User: The target is the exodeoxyribonuclease 7 small subunit from Bacillales.

Target sequence: MDKIELLTDDQINALAFEQAIERLENIVDRLESGNVPLEIAIDLFQEGMKLAKRCHKKLENIELKIETLLEEDGEIIKKPFEYEELHKE

Starting nanobody, numbered sequentially along the chain: EVQLQASGGGLVQAGGSLRLSCAASRSILDFFVEGWYRQAPGKQRELVASIFSGGITDYPDSVKGRFAISRDNAENTVYLQMNSLKPEDTAVYYCNTQDRHLENFWGQGTQVTVSS

A model of the two together, with the target as the first chain:
């Protein structure tokens, strides 16, 4: 049985969001198959956790970027939080 | 099945260059990652270059700046340009690809020998 080649930390950190999501989905599909020896499954799960963390970090950066763009548009009515404050919830 | 054919190895003087080729039997756009590995006698196989489906490349510090991986999608071929070769780079070089189901495909090795 061929050994699965795991990504190194450097490779994981080099991935774009789309490749990281794709790899994570591939790992999940492989783990769901049930044909993976326990030691290999643990290694895949660990790689999956690293990928999920990287994806989460990239989503946080995108969220911050969107908030910056909304502030540059300058419309008070468009801001969800200030909108809620104006309605005296 | 995927067949990988590695070629381009040989004898070269220290400081010289070689280009290795890895031709695939089907479209390399179908793979998540292609890589080059090397194995010297008595040592474990080590990754020396990788290229991902999006074109992103990565290298270990031992070869960074000296080796460059690239691909030609029309020819279904992945290349490894090796510059500033050192005797320590002497090894059998293998290309590898991993598909989106985590299945690995290995080419036969090509010998690279760097004389001092």

Expert: Every structure and outcome here comes from computation, not from measured binding.

User: Is complex formation favoured or disfavoured by F32W with L102G?

Expert: Strongly disfavoured in the prediction, which finds no reliable binding mode. In the parent sequence, CDR1's Phe32 rests against target Leu15, Gln19, Glu22 and Arg23, and CDR3's Leu102 against target Arg23, Ile27, Arg30 and Leu44. Tryptophan may crowd the first site, while glycine leaves no side chain to fill the second. Either could be responsible.

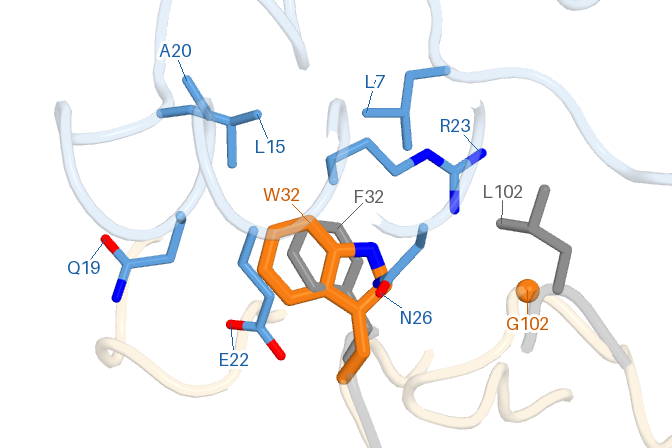
F32W and L102G overlaid on the parent's pose near target Leu15, Glu22 and Arg23, with old side chains gray, new ones orange and target residues blue. Only one of the repeated predictions is pictured each time, with dashes for its possible hydrogen bonds; the description keeps to bonds found in a majority of the models.

User: Is the effect of L102Y with E103T on affinity positive, negative, or null?

Expert: Essentially null, as predicted, so the parent stays. Tyr102 covers much of leucine's patch, reaches target Ile4 and Asn26, and hydrogen-bonds to target Arg23 and Glu47. Thr103 gives up glutamate's salt bridge to target Arg30. Gains and losses may cancel.

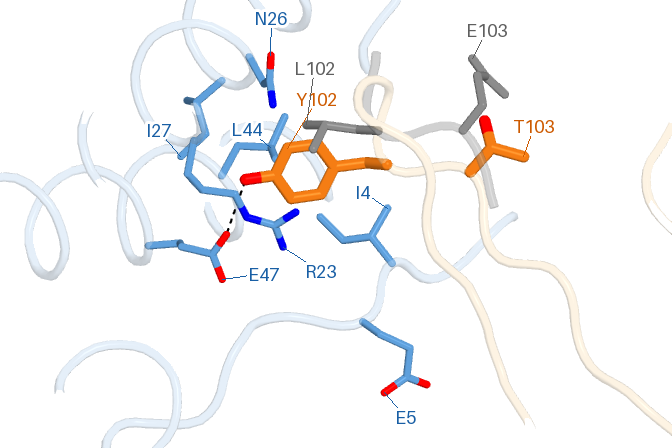
L102Y and E103T with target Ile4, Arg23, Ile27 and Glu47.

User: Tell me whether L102F with N104S affects how the binder binds the target.

Expert: It doesn't appear to in the model, and neither swap is kept. Phe102 retains leucine's partners and adds target Ile4 and Asn26. In CDR3, Ser104 hydrogen-bonds to target Glu5, replacing asparagine's bond to the target's Lys3 backbone. Binder His101 and Glu103 lose their links to target Arg30. Position 102 seems to have room for a ring, without clear benefit.

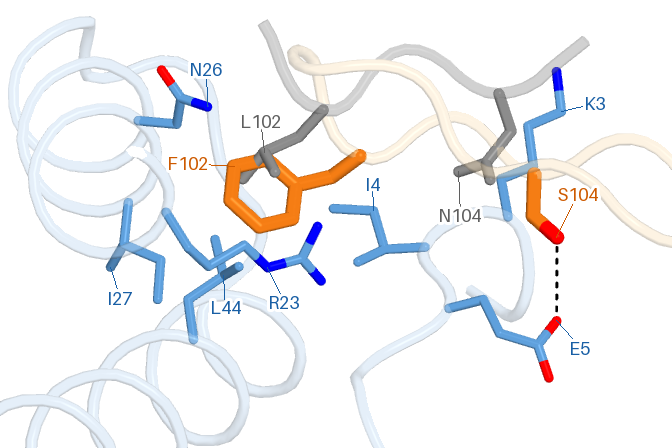
L102F and N104S with target Lys3, Ile4, Glu5 and Ile27.

User: Do I56T and N104D favour or disfavour the complex?

Expert: They are predicted to favour it greatly, and this variant becomes the parent sequence. In CDR2, Thr56 lies against target Ala14, where isoleucine met Ala16. Asp104 still leans on target Glu5, but its hydrogen bond moves from the target's Lys3 backbone to that of Glu5. Binder Glu103 loses its salt bridge to target Arg30. The nanobody may sit better this way, though the contacts hardly explain so large a gain, and neither swap can be credited alone.

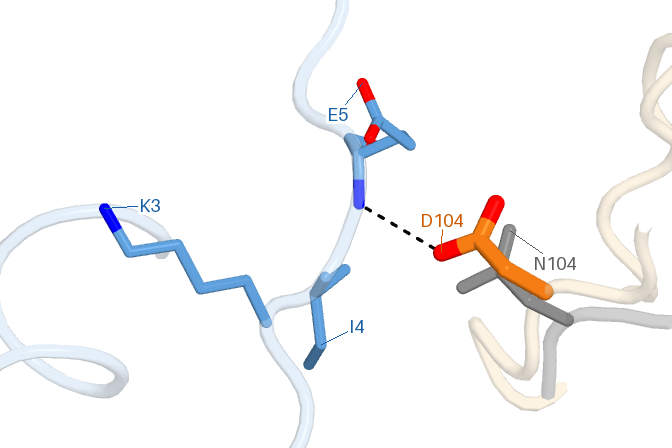
N104D with target Lys3, Ile4 and Glu5.

User: Is the effect of L29S with S50R positive, negative, or null?

Expert: Strongly negative in the prediction, with no dependable placement of the nanobody. Leu29 in CDR1 has no lasting target contact, whereas Ser50 in CDR2 touches and hydrogen-bonds to target Gln11. Arginine may be too long to fit there in this parent, or losing leucine may unsettle CDR1.

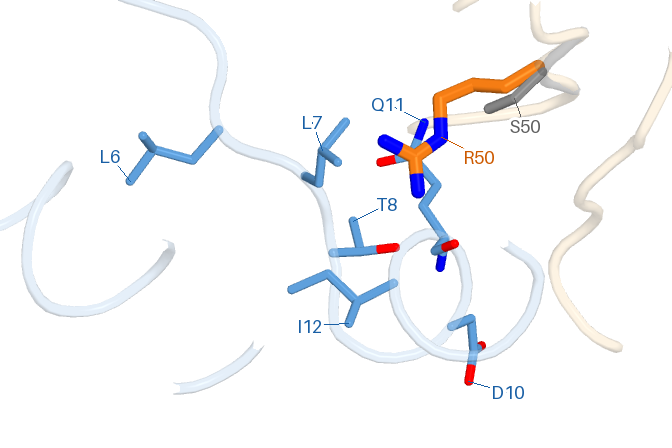
S50R overlaid on the parent's pose near target Leu7, Asp10 and Gln11.

User: Tell me whether S50R with E103N affects binding.

Expert: It seems to: predicted binding weakens sharply, again without a trustworthy arrangement. Binder Glu103 only grazes target Arg30, so it has little contact to lose. Suspicion falls on the shared swap, which replaces the small serine beside target Gln11.

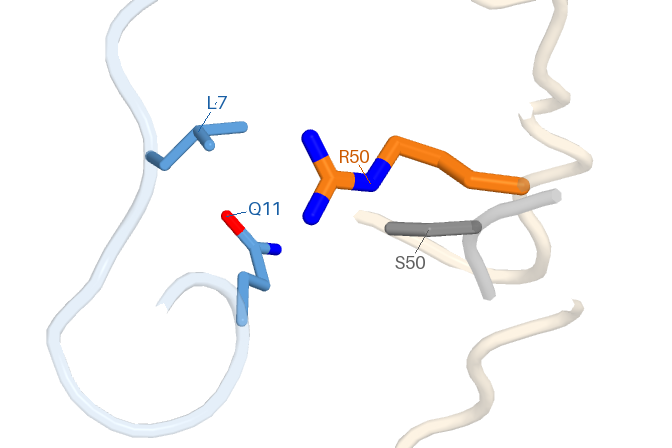
S50R with target Leu7 and Gln11.

User: Is complex formation favoured or disfavoured by F32R with L102I?

Expert: Heavily disfavoured, by a prediction that cannot settle on a complex. Arg32 would put a positive charge where phenylalanine lies against target Glu22 and Arg23, possibly repelling the latter. Ile102 branches closer to the backbone than leucine and may fit poorly against target Ile27 and Leu44. Their effects can't be separated.

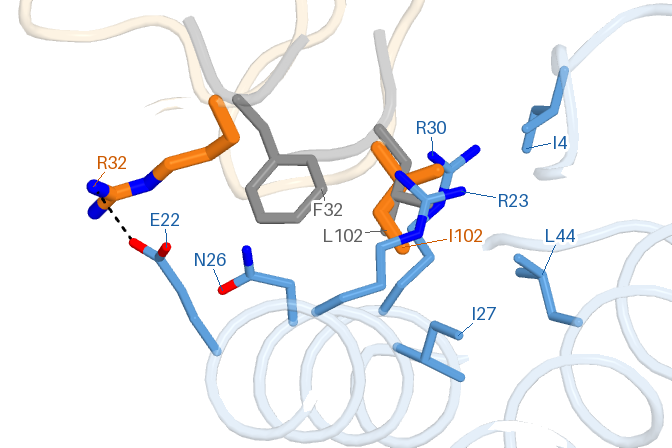
F32R and L102I with target Glu22, Arg23, Ile27 and Leu44.

User: Are D58S and E103N together positive, negative, or null for affinity?

Expert: Positive, by a clear predicted margin, and both pass into the new parent sequence. Asp58 in CDR2 touches target Ala14 and Asp10, placing two negative charges close together. Ser58 removes that pairing, hydrogen-bonds to the Asp10 backbone and contacts target Gln11. Asn103 just brushes target Arg30, as glutamate does. Relief of repulsion is the likelier explanation, although the swaps arrive together.

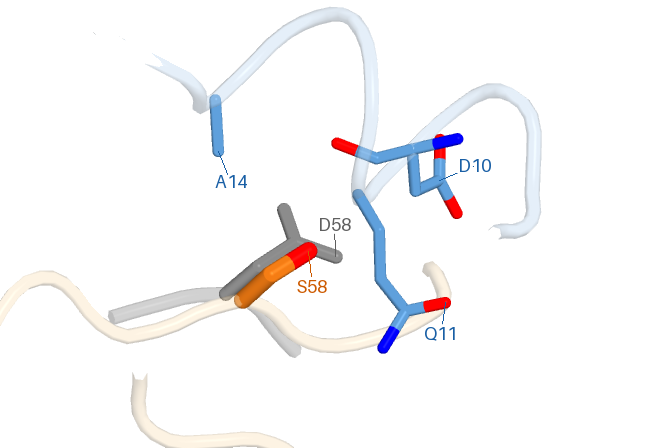
D58S with target Asp10, Gln11 and Ala14.

User: Tell me whether V33I with H101K affects binding.

Expert: It seems to: modelled binding weakens. Ile33 in CDR1 skims target Leu7 and Gln11 as valine does, and Lys101 keeps histidine's backbone hydrogen bond to target Arg30. Elsewhere, binder Ser58 loses its bond to target Asp10. Lysine near arginine might be unfavourable, but the swapped residues' contacts don't explain the decline.

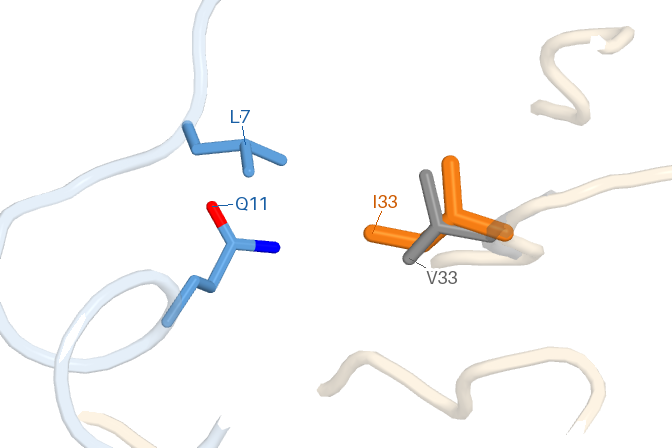
V33I with target Leu7 and Gln11.

User: On the present parent, do L29S and S50R favour or disfavour the complex?

Expert: They are predicted to disfavour it, though less severely than before. Ser29, like leucine, has no steady target partner. Arg50 keeps the hydrogen bond to target Gln11 and reaches the backbone of target Glu5 and Leu6. However, binder Leu47 leaves Gln11, and Ser58 loses its bond to target Asp10. Replacing Asp58 may have made arginine easier to accommodate.

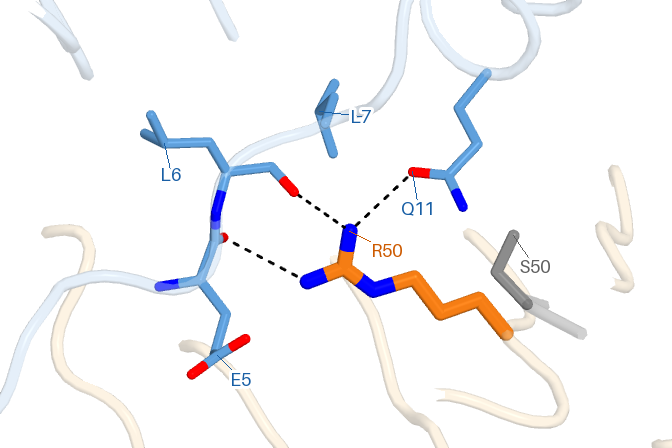
S50R with target Glu5, Leu6, Leu7 and Gln11.

User: Is the effect of V33I with S50R positive, negative, or null?

Expert: About null in the model, so the parent stands. Ile33 lightly touches target Leu7 and Arg23, and Arg50 bonds to target Gln11 and the Leu6 backbone. Binder Tyr37 gains a hydrogen bond to target Glu5, while Arg45 loses its salt bridge there and Ser58 its bond to target Asp10. Arginine appears to trade one set of contacts for another.

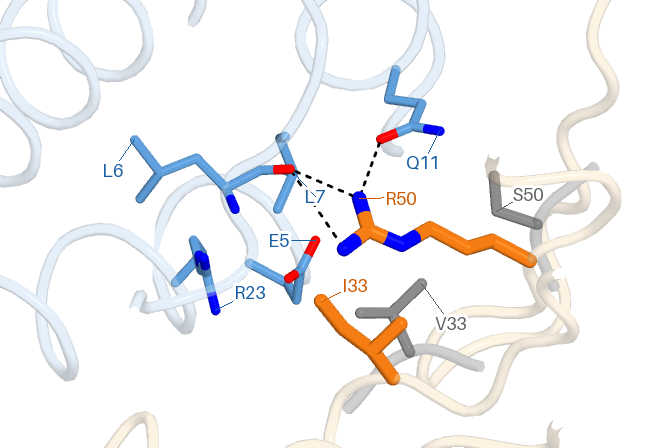
S50R and V33I with target Leu6, Leu7, Gln11 and Arg23.

User: Tell me whether I28L with S50R affects binding.

Expert: It doesn't appear to change predicted binding, and neither swap is carried forward. Neither isoleucine nor leucine at CDR1 position 28 holds a target contact. Arg50 again bonds to target Gln11 and the Glu5 and Leu6 backbone, while binder Ser58 switches its bond from target Asp10 to Gln11. Since this parent tolerates arginine, L29S may explain the decline when those two are paired, perhaps by altering loop shape.

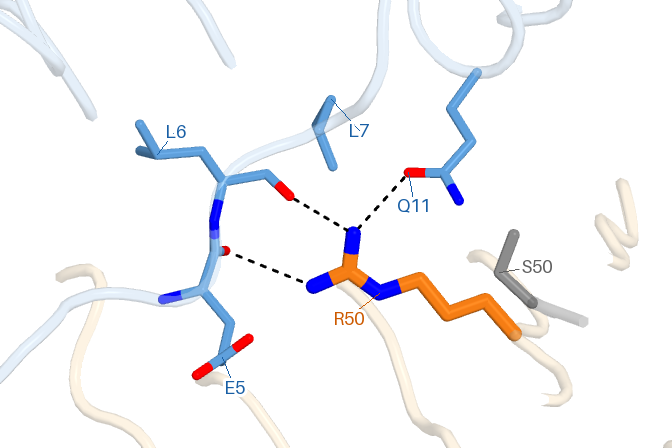
S50R with target Glu5, Leu6 and Gln11.

User: Is complex formation favoured or disfavoured by S50R with F52I?

Expert: Strongly disfavoured, the prediction says. Arg50 bonds to target Leu6 and Gln11 much as before. In CDR2, Phe52 spans target Gln11 and Leu15, and also reaches Leu7 in the preceding arginine variants, but Ile52 touches only Leu15. Given those neutral results with S50R, losing the broad aromatic face is the probable cause.

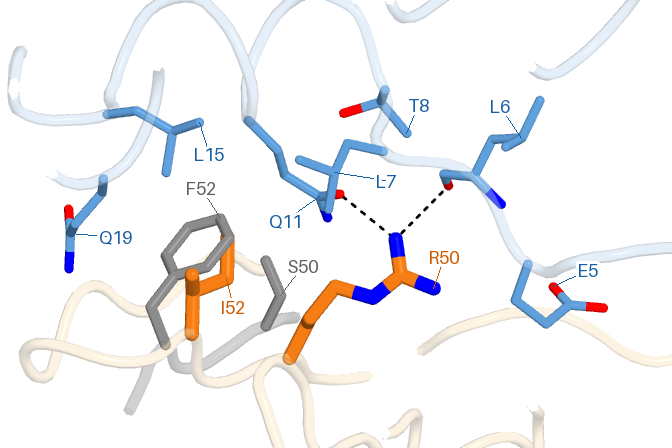
S50R and F52I with target Leu6, Gln11 and Leu15.

User: Is the effect of Q98W with H101L positive, negative, or null?

Expert: Very negative as computed, and no convincing complex emerges. Gln98 in CDR3 links the target's Glu5 backbone and Arg23 through hydrogen bonds, which a bulky tryptophan is unlikely to reproduce. Binder His101 bonds to target Arg30 through its backbone, which leucine could in principle also do. That makes Q98W the stronger suspect.

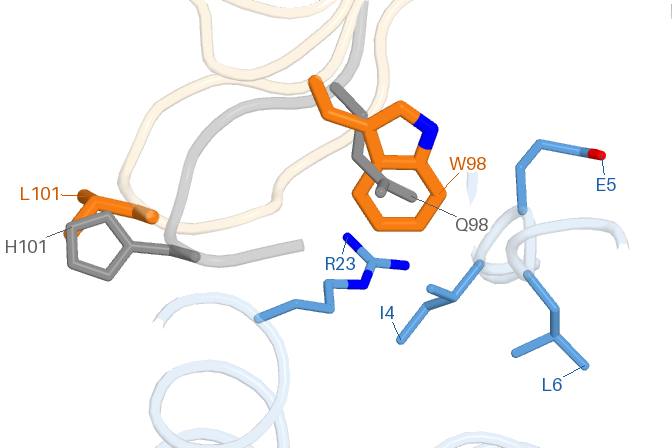
Q98W and H101L overlaid on the parent's pose near target Ile4, Glu5 and Arg23.

User: Tell me whether F32H with S58R affects binding.

Expert: It seems to: predicted binding falls steeply, leaving the docking uncertain. Histidine offers a smaller, more polar ring where Phe32 meets target Leu15, Glu22 and Arg23. Arginine could attract target Asp10 but may not fit the place where Ser58 bonds to its backbone. Either swap could be at fault.

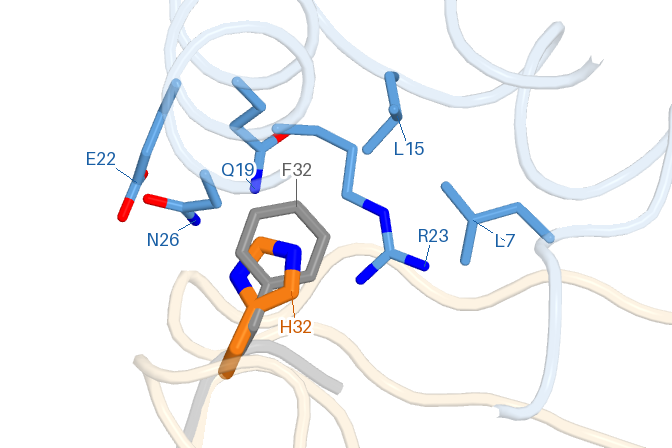
F32H overlaid on the parent's pose near target Leu15, Glu22 and Arg23.

User: Do S58D and Q98Y favour or disfavour the complex?

Expert: They greatly disfavour it in the model, which yields no credible bound structure. Asp58 brings back the negative charge beside target Asp10. Tyr98 replaces the glutamine linking target Glu5 and Arg23 with a rigid ring. Both may hurt, and the result echoes the variant with tryptophan at 98.

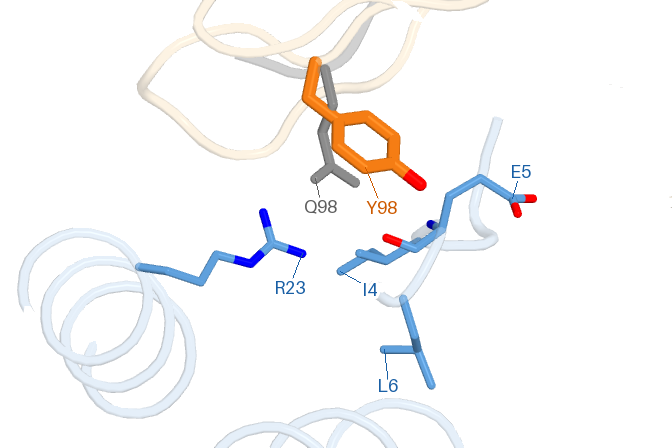
Q98Y overlaid on the parent's pose near target Glu5, Leu6 and Arg23.

User: Are S58H and R100H together positive, negative, or null for affinity?

Expert: Negative, according to the prediction. His58 touches target Asp10 and Gln11 but lacks serine's hydrogen bond, and binder Thr56 leaves target Ala14. In CDR3, His100 exchanges arginine's salt bridge with target Glu22 for a hydrogen bond, and its backbone bonds to target Asn26. The new bonds apparently don't make up for those lost.

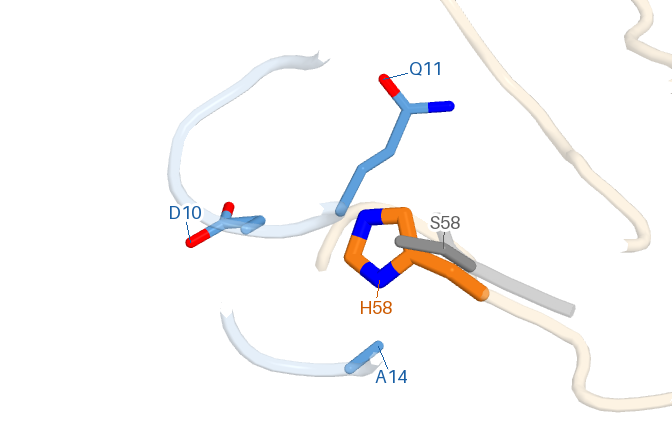
S58H with target Asp10, Gln11 and Ala14.

User: Tell me whether S50N with R100K affects binding.

Expert: It seems to: predicted binding is much weaker. Asn50 still hydrogen-bonds to target Gln11 but loses serine's close fit against it. Lys100 keeps the salt bridge to target Glu22 and adds a backbone bond to target Asn26. Binder Thr56 and Ser58 lose their holds on target Ala14 and Asp10, suggesting a displaced CDR2, though these modest changes only partly explain the drop.

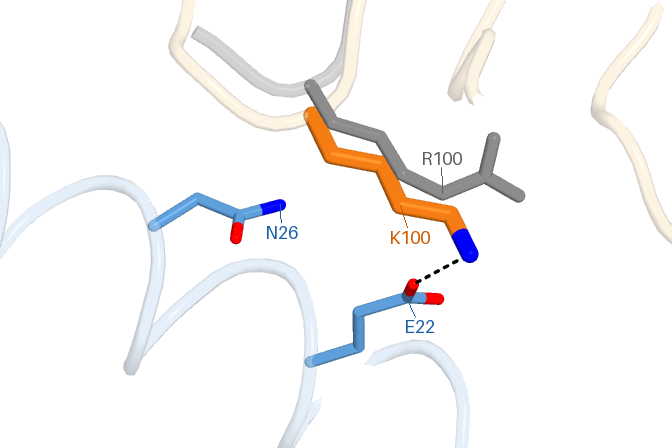
R100K with target Glu22 and Asn26.

User: Which design comes out best overall?

Expert: The one carrying I56T, D58S, E103N and N104D. It is predicted to bind far better than the starting nanobody, with a moderately confident interface.

Final sequence: EVQLQASGGGLVQAGGSLRLSCAASRSILDFFVEGWYRQAPGKQRELVASIFSGGTTSYPDSVKGRFAISRDNAENTVYLQMNSLKPEDTAVYYCNTQDRHLNDFWGQGTQVTVSS

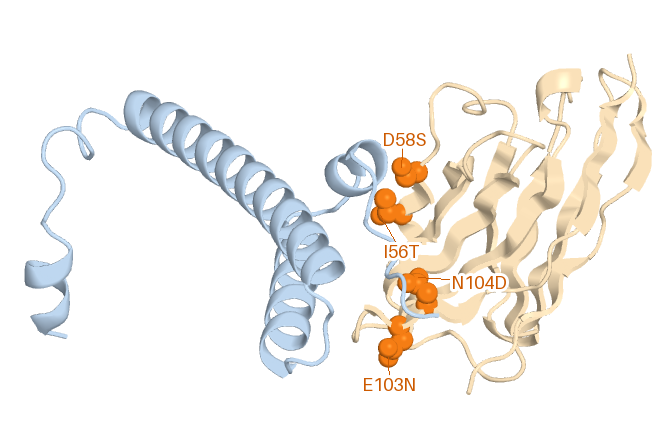
The final complex, with the target pale blue, the binder pale orange and side chains changed from the start as orange spheres.

User: What does this target want from a binder?

Expert: Around target Asp10, Gln11 and Ala14, the predictions favour small, uncharged polar residues: binder Ser50, Thr56 and Ser58. Around target Leu15, they favour keeping the rings of Phe32 and Phe52. Target Glu5 is held by binder Arg45, Gln98, Asp104 and Trp106, with Gln98 also bonding to target Arg23. Binder Arg100 supplies a positive charge for target Glu22. Position 102 suits leucine or an aromatic ring near target Arg23, while a salt bridge from 103 to target Arg30 seems dispensable.

The predictions argue against a negative charge or bulk at 58, aromatics at 98, glycine or isoleucine at 102, and replacing either phenylalanine. Arginine at 50 is at best neutral despite its extra hydrogen bonds. Because the swaps come in pairs, each of these preferences remains an inference.